Design review of a minibinder against an MPN domain-containing protein

The target is an MPN domain-containing protein from an Actinomycetes bacterium.

Target sequence: MTLRIRADIVTKILEQSRAEYPDECCGVILGPEGSDSAVELKPMINAAHSPTFYEFDSKDLLALYRELDEKSKEIVVVYHSHTETQAYPSRTDIAYASEPNAHYVLVSTRKEIAPETEFRSYRIIDGEVTEEPVEIITTP

Starting binder sequence: NRERREKRWKIAKFLERELEKKKKQIEKDWREFLNSDPDDKEEREKLFKKYLKRFEEFRELYAEFLKVLR

Co-folded model of the target and the binder:
Amino acid sequence: MTLRIRADIVTKILEQSRAEYPDECCGVILGPEGSDSAVELKPMINAAHSPTFYEFDSKDLLALYRELDEKSKEIVVVYHSHTETQAYPSRTDIAYASEPNAHYVLVSTRKEIAPETEFRSYRIIDGEVTEEPVEIITTP
Amino acid sequence: NRERREKRWKIAKFLERELEKKKKQIEKDWREFLNSDPDDKEEREKLFKKYLKRFEEFRELYAEFLKVLR
């Protein structure tokens, strides 16, 4: 599989990750149900307020899932940032991945890295992690 | 299926409130640990284990909440 994602969305995720440093940032990208089209960026508050963990607020999740149901949308991407480690899911990230059909995107904001590798995408299915290519597109 | 959807949202709302209660208790347990005497190792271990136990309960409930949402 390949994640196709607009350049302006990638830029906004990177901006969010830098703005929330030293905390991990998180959010989702929505699309029409069944489309696998990552078109609607939804930054979300990291309820953990932590540099090593992220958690969606339960009230925000309830509201999100009601919107998905009411407007026939799906979660296409779940993303978060790492502040001191590479853009690879931690053991905790893998254990708590709850959206098997989603693309799991990680961004690393660690300072020592000159990373062409800062922005990566994975599938996490039954605890198994598989990296996929990211195709950055400019506009529809 | 509207009746089934409404039942799902009622359950999700209940679980959301229960998660919020547990989160507040965990914050209280963590603060109690941080405020304890660092030289009293037995008390600090007891308080940390209390925090960990409640954190595990929270995560189990959060997993159930996610199952209801999906």
């Amino acid at each position: 599989m390949t994640l196709r994602i607009r350049a302006d969305i990638v830029t906004k995720i990177l901006e969010q990750s830098r703005a929330e440093y030293p905390d991990e940032c998180c959010g989702v990208i929505l699309g029409p149900e069944g489309s696998d089209s990552a078109v609607e960026l939804k930054p979300m508050i990291n309820a953990a307020h932590s540099p090593t963990f992220y958690e969606f607020d339960s009230k925000d999740l309830l509201a999100l899932y009601r919107e998905l149901d009411e407007k026939s949308k799906e979660i296409v991407v779940v993303y978060h940032s790492h502040t001191e480690t590479q853009a690879y899911p931690s053991r905790t990230d893998i254990a708590y991945a709850s959206e098997p059909n989603a693309h799991y995107v990680l961004v690393s904001t660690r300072k020592e890295i000159a990373p062409e590798t800062e922005f990566r995408s994975y599938r996490i299915i039954d605890g198994e992690v598989t990296e996929e290519p990211v195709e950055i597109i400019t506009t529809p | 299926n509207r009746e089934r959807r409404e039942k799902r949202w009622k359950i999700a709302k209940f679980l959301e409130r229960e998660l919020e209660k547990k989160k507040k208790q965990i914050e209280k347990d963590w603060r109690e640990f941080l405020n304890s005497d660092p030289d009293d190792k037995e008390e600090r271990e007891k308080l940390f284990k209390k925090y960990l136990k409640r954190f595990e309960e929270f995560r189990e409930l959060y997993a159930e909440f996610l199952k209801v949402l999906r």

All structures and outcomes here are computational predictions, untested by experiment.

1. The first design makes K13E and E20S in the binder's first helix, and E56P and F58H in its second. K13 grazes target L62, E20 lies near the similarly charged target D57, F58 rests against target E55, and E56 has no lasting contact. The design ranks far worse than the starting sequence, with no reliable binding pose. Proline may disrupt the second helix, though the four edits cannot be separated.

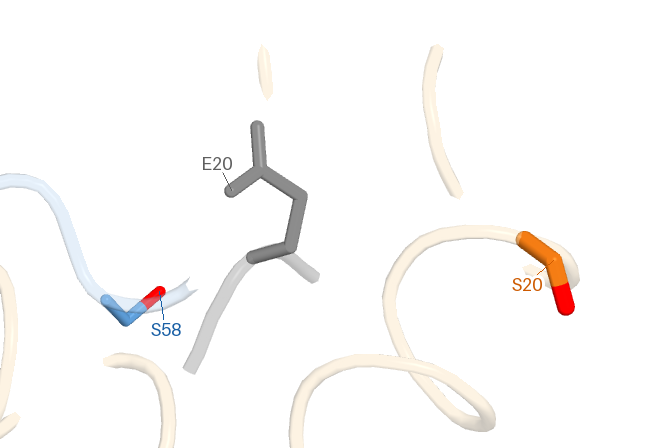
E20S near target S58, overlaid on the parent's pose, with the old side chain gray, the new one orange and target residues blue. Dashes in these pictures mark polar contacts in a single prediction; a bond that most other predictions lack is treated as absent in the text.

2. R5I replaces a first-helix arginine that forms a salt bridge with target D69. The edit is predicted to be deleterious. Isoleucine only brushes D69, but whether the cost comes from the lost bridge or from a β-branched side chain in a helix is unclear.

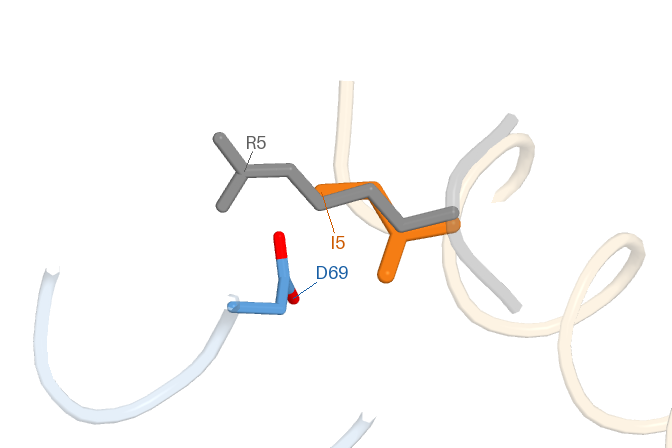
R5I beside target D69.

3. K13N and F58W change the lysine skimming target L62 and the phenylalanine against target E55. The pair is predicted to be neutral and is not kept. N13 lightly touches target L62 and R66, while W58 still covers E55, suggesting room for a larger ring.

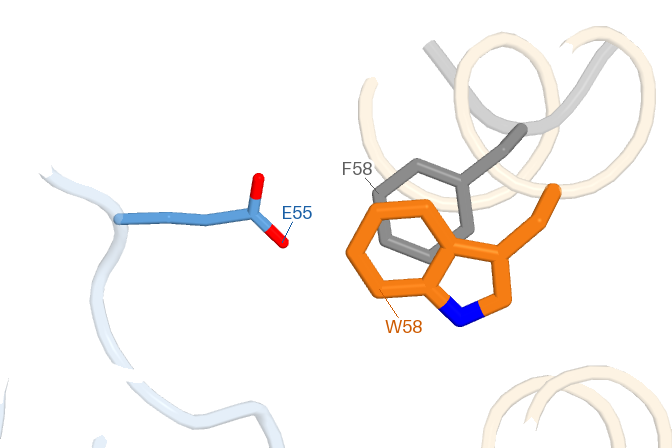
F58W beside target E55.

4. E16Q alters a first-helix glutamate lying against target S58 and K59. This design ranks better and becomes the parent sequence. Q16 keeps both contacts, hydrogen-bonds to S58 and reaches target L62, while binder L19 also settles against S58. A neutral amide can donate as well as accept hydrogen bonds, and is probably easier to bury here than a carboxylate.

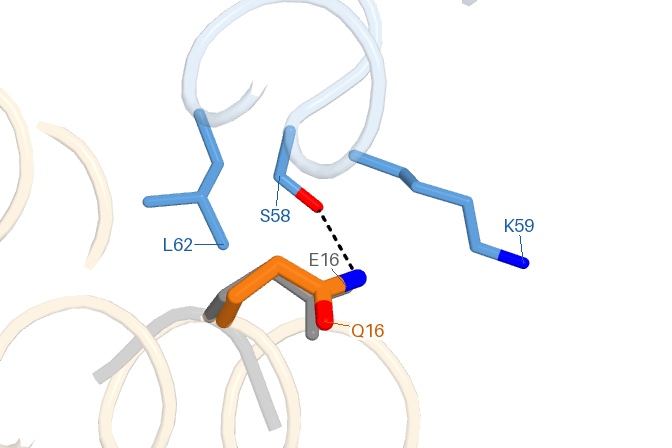
E16Q with target S58, K59 and L62.

5. R5L, R8Q, F65L and R70N come together. Binder R5 pairs with target D69, which binder R8 grazes. F65, in the second helix, covers target S58, L61 and L62, and the terminal R70 lies along target Y65, S98 and E99. The prediction is strongly deleterious, and the binder can no longer be placed with confidence. Shortening F65 and R70 plausibly removes useful packing, but neither edit is isolated.

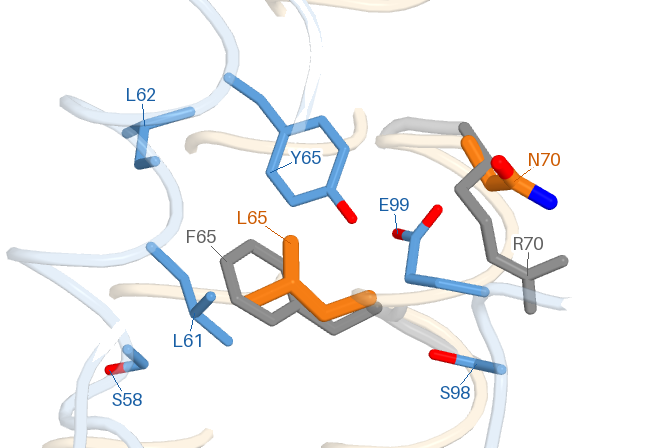
R70N and F65L, overlaid on the parent's pose, with target S58, L61, L62, Y65, S98 and E99.

6. Q16Y replaces the hydrogen-bond partner of target S58, and R59K changes a second-helix arginine paired with target E55. Against the parent sequence this ranks much worse, yielding no dependable pose. Tyrosine may be too bulky for the glutamine's place, and lysine keeps the charge but lacks arginine's flat, multiply bonding tip. Either could be responsible.

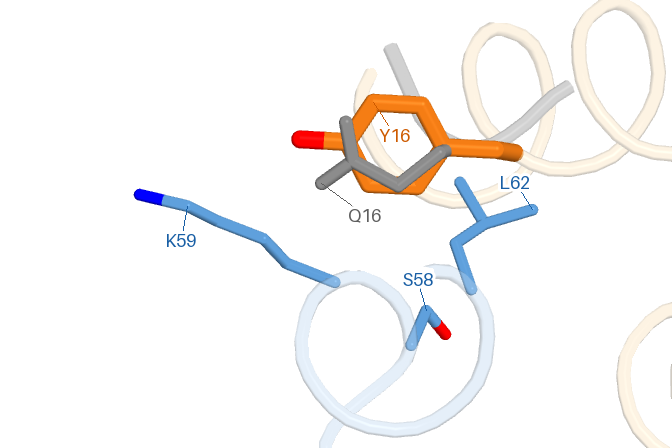
Q16Y with target S58, K59 and L62.

7. L19R and E20I edit first-helix neighbors, of which L19 rests on target S58 and E20 just reaches it. They are predicted to be highly deleterious, leaving the pose uncertain. A charge in place of the leucine may suit this spot poorly, although E20I could contribute.

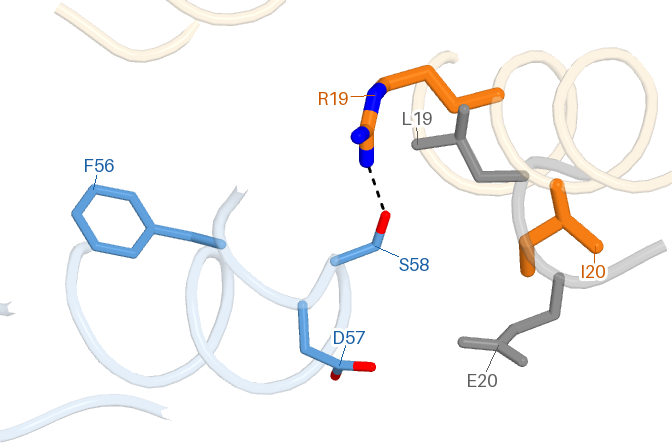
L19R and E20I near target F56, D57 and S58.

8. F58L removes the ring against target E55, and R70F replaces the arginine along target Y65, S98 and E99. The result ranks worse. F70 keeps those neighbors, but L58 loses its hold on the target. Binder L66 gains target Y96, while binder W9, L19 and L69 lose target D69, S58 and L62, respectively. The interface seems to loosen, perhaps because position 58 needs a ring to reach E55.

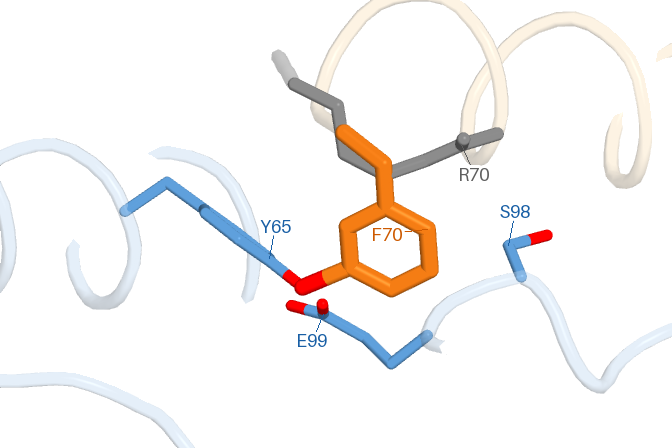
R70F with target Y65, S98 and E99.

9. This design makes F58H and L66Y in the second helix, where F58 leans on target E55 and L66 only grazes target L61 and S98. The combination is predicted to be beneficial, and both edits enter the parent sequence. H58 hydrogen-bonds to E55. Y66 fits against target L61, Y65, S98 and E99 and hydrogen-bonds to E99. Each offers a ring with a polar group to an acidic partner, which likely outweighs binder K13 now approaching the positive target R66. Their separate contributions are unknown, but F58H alone seems unlikely to explain design 1.

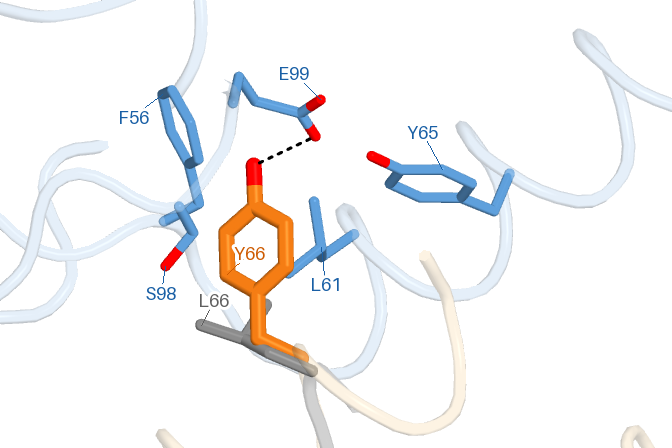
L66Y with target F56, L61, Y65, S98 and E99.

10. L19Q changes a leucine now in light contact with target S58. R59E reverses the charge of the arginine that pairs with target E55 and lies against target Y96. A large drop in rank follows. Q19 still grazes S58, but E59 disengages, binder Q16 loses its hydrogen bond to S58, and binder Y66 no longer rests on target E99. Repulsion from E55 is the likeliest cause, though L19Q may share the blame.

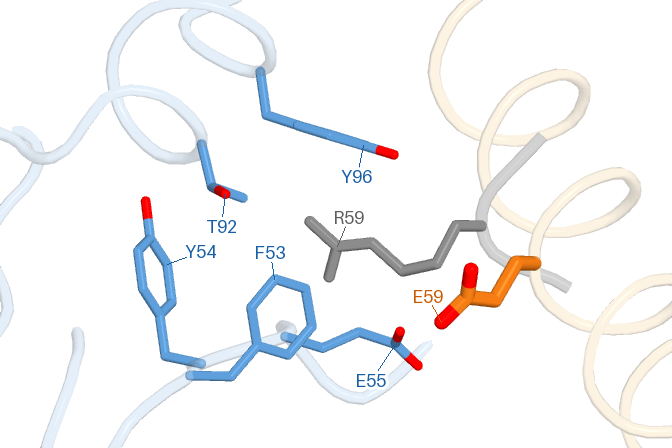
R59E with target F53, Y54, E55, T92 and Y96.

11. L19A, R59E, Y66N and L69F are combined. Binder L19 skims target S58, binder R59 engages target E55 and Y96, and binder Y66 bonds to target E99. L69, late in the second helix, sits among target L61, L62 and Y65. The design ranks far worse, without a credible pose. It repeats the charge reversal, drops the tyrosine ring and may crowd a hydrophobic patch, so several causes are possible.

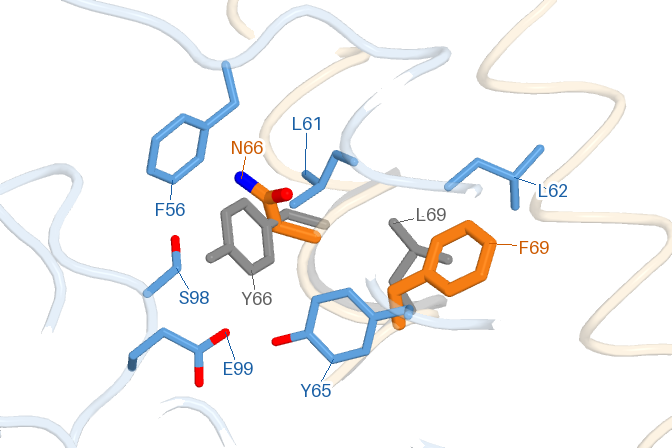
Y66N and L69F, overlaid on the parent's pose, with target F56, L61, L62, Y65, S98 and E99.

12. Q16H and L19D change two residues facing target S58, the glutamine bonded to it and the leucine brushing it. They are predicted to be strongly deleterious, and no trustworthy pose emerges. Histidine may not reproduce glutamine's geometry, while aspartate brings negative charge toward an acidic stretch of the target. Every design that replaces L19 has ranked far worse, though always with other edits present.

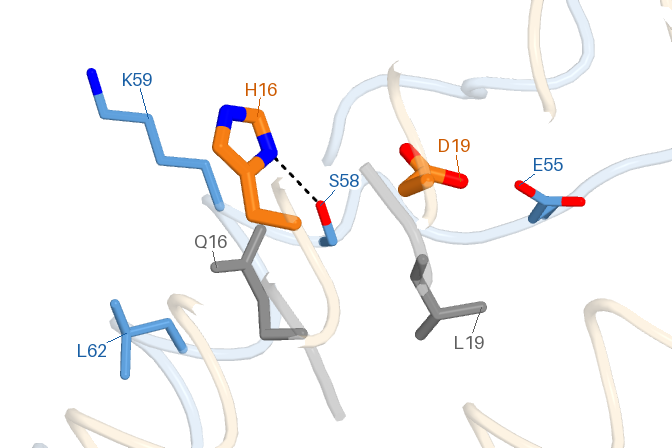
Q16H and L19D with target E55, S58, K59 and L62.

13. R5A trims away the arginine paired with target D69. The predicted effect is neutral, and the parent sequence stands. A5 makes no sustained contact, while binder R59 gains a hydrogen bond to target Y96. The bridge thus looks dispensable, and the cost in design 2 may reflect isoleucine's shape or weaker helix preference, albeit in a different parent.

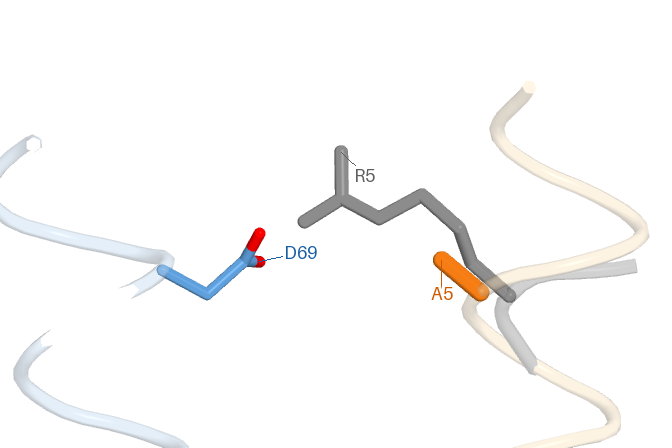
R5A beside target D69.

14. R5E reverses the charge facing target D69, and E20L removes the acid near target D57. The design ranks about level with the parent sequence and is set aside. E5 sits near D69 despite their shared charge, and L20 grazes target S58. One repulsion may be traded for another, or both positions may simply matter little.

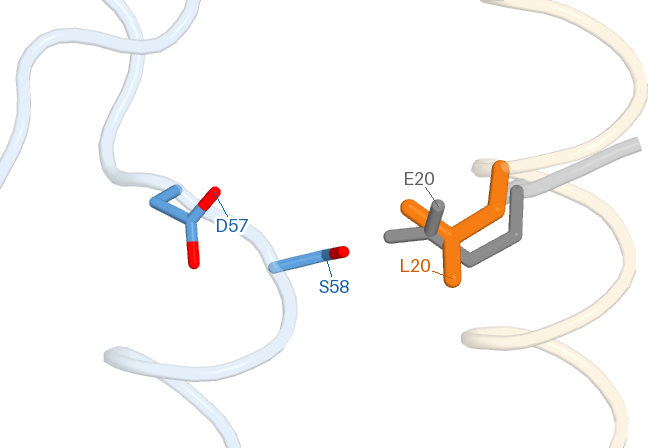
E20L near target D57 and S58.

15. R5K and E20S revisit the binder residues next to target D69 and D57, joined by R31D in the first helix and E56V in the second, where neither old residue steadily touches the target. The set ranks better and is carried forward whole. K5 lies against D69 and keeps the salt bridge, S20 brushes target S58, and binder K23 hydrogen-bonds to the backbone of target A47. D31 and V56 remain off the interface. Relieving the repulsion at D57 without adding one at D69 may help, but no edit can be credited alone.

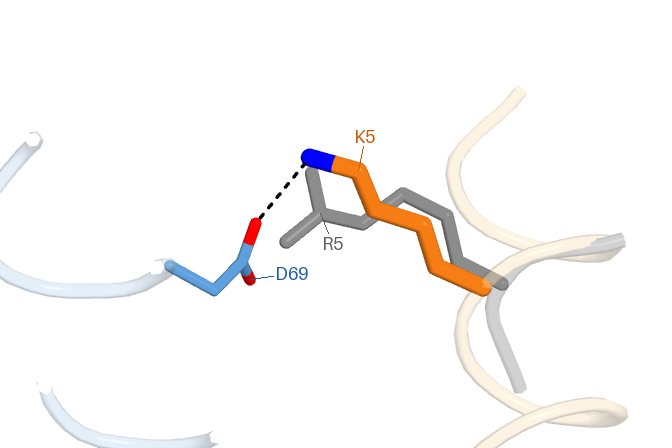
R5K beside target D69.

16. K13F puts a ring where lysine only skims target L62. The edit is predicted to be neutral and is not retained. F13 rests against target L62 and R66, so added contact at this position does not by itself improve the ranking.

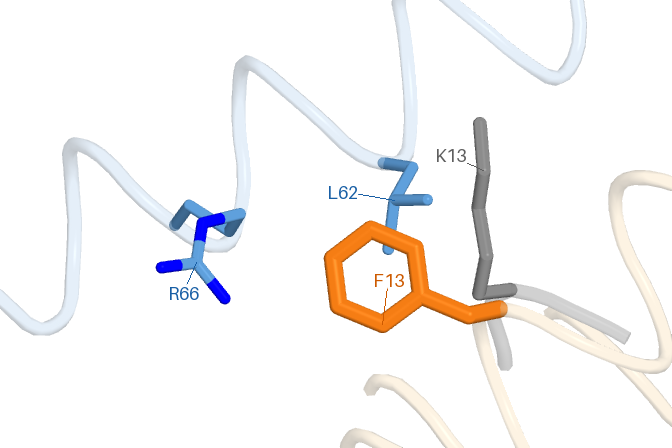
K13F with target L62 and R66.

17. K5S, S20A, F55L and R59Q shorten or simplify four side chains. K5 pairs with target D69 and S20 grazes target S58. Second-helix F55 and R59 both meet target F53, with R59 also engaging target E55 and Y96. Together the edits are predicted to be deleterious. S5 scarcely reaches D69, A20 and L55 lose contact, and binder Y62 leaves target L61. Q59 rests on and hydrogen-bonds to Y96 but cannot form the salt bridge. Given the tolerance of R5A, the losses at F53 and E55 are the likelier cause.

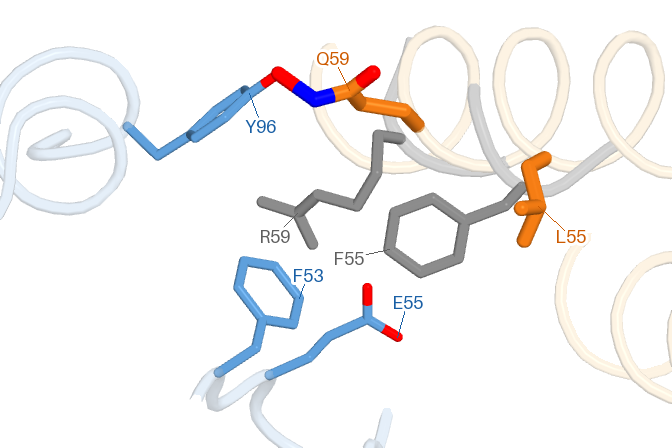
R59Q and F55L with target F53, E55 and Y96.

18. K23R and Q25V fall in the first helix, where K23 bonds to the backbone of target A47 and Q25 has no regular partner. The design ranks better than the parent sequence, and both edits are kept. R23 exchanges the backbone bond for a salt bridge with target E55, binder R70 settles against target Y65, and V25 stays clear of the target. Arginine's reach toward E55 is a plausible reason, though an indirect effect of V25 cannot be excluded.

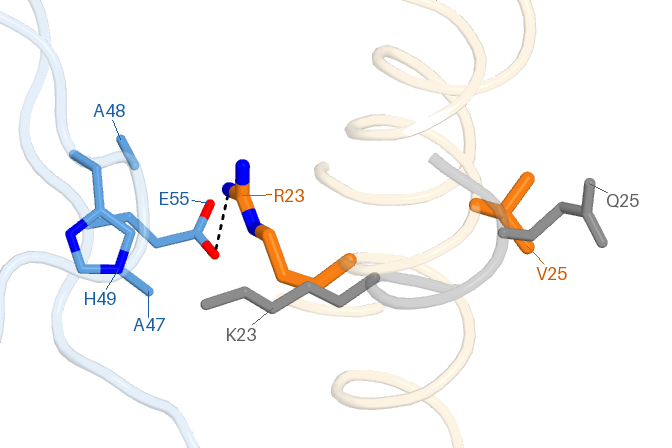
K23R and Q25V with target A47, A48, H49 and E55.

Design 18 is the best overall, ranking far better than the start with a confidently predicted interface. It carries R5K, E16Q, E20S, K23R, Q25V, R31D, E56V, F58H and L66Y.

Final binder sequence: NRERKEKRWKIAKFLQRELSKKRKVIEKDWDEFLNSDPDDKEEREKLFKKYLKRFVEHRELYAEFYKVLR

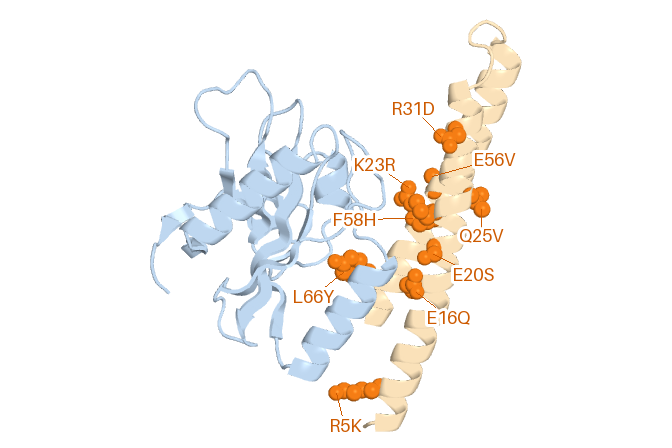
The final complex, with the target pale blue, the binder pale orange and side chains that differ from the start as orange spheres.

The predictions favor aromatic and hydrophobic side chains along the target helix bearing L61, L62 and Y65. Binder W9, Y62, F65 and L69 cover it throughout, although W9 and Y62 were never edited. Around target S58, they favor glutamine at binder position 16, the only gain traced to a single edit, with leucine kept at 19.

Target E55 appears to want positive charges and hydrogen-bond donors, supplied by binder R23, H58 and R59, while binder F55 and R59 cover target F53. At the target's S98 and E99 loop, the favored design offers a tyrosine at binder position 66 and an arginine at 70.

Binder positions 5, 13 and 20 look more forgiving, with lysine, lysine and serine in the best design, though isoleucine at 5 is disfavored. On the evidence of combined edits, the predictions also argue against replacing binder L19 or R59, especially with an acid, against rings at 16, against shrinking the aromatics at 55, 58, 65 and 66 to non-aromatic residues, and against proline within the second helix.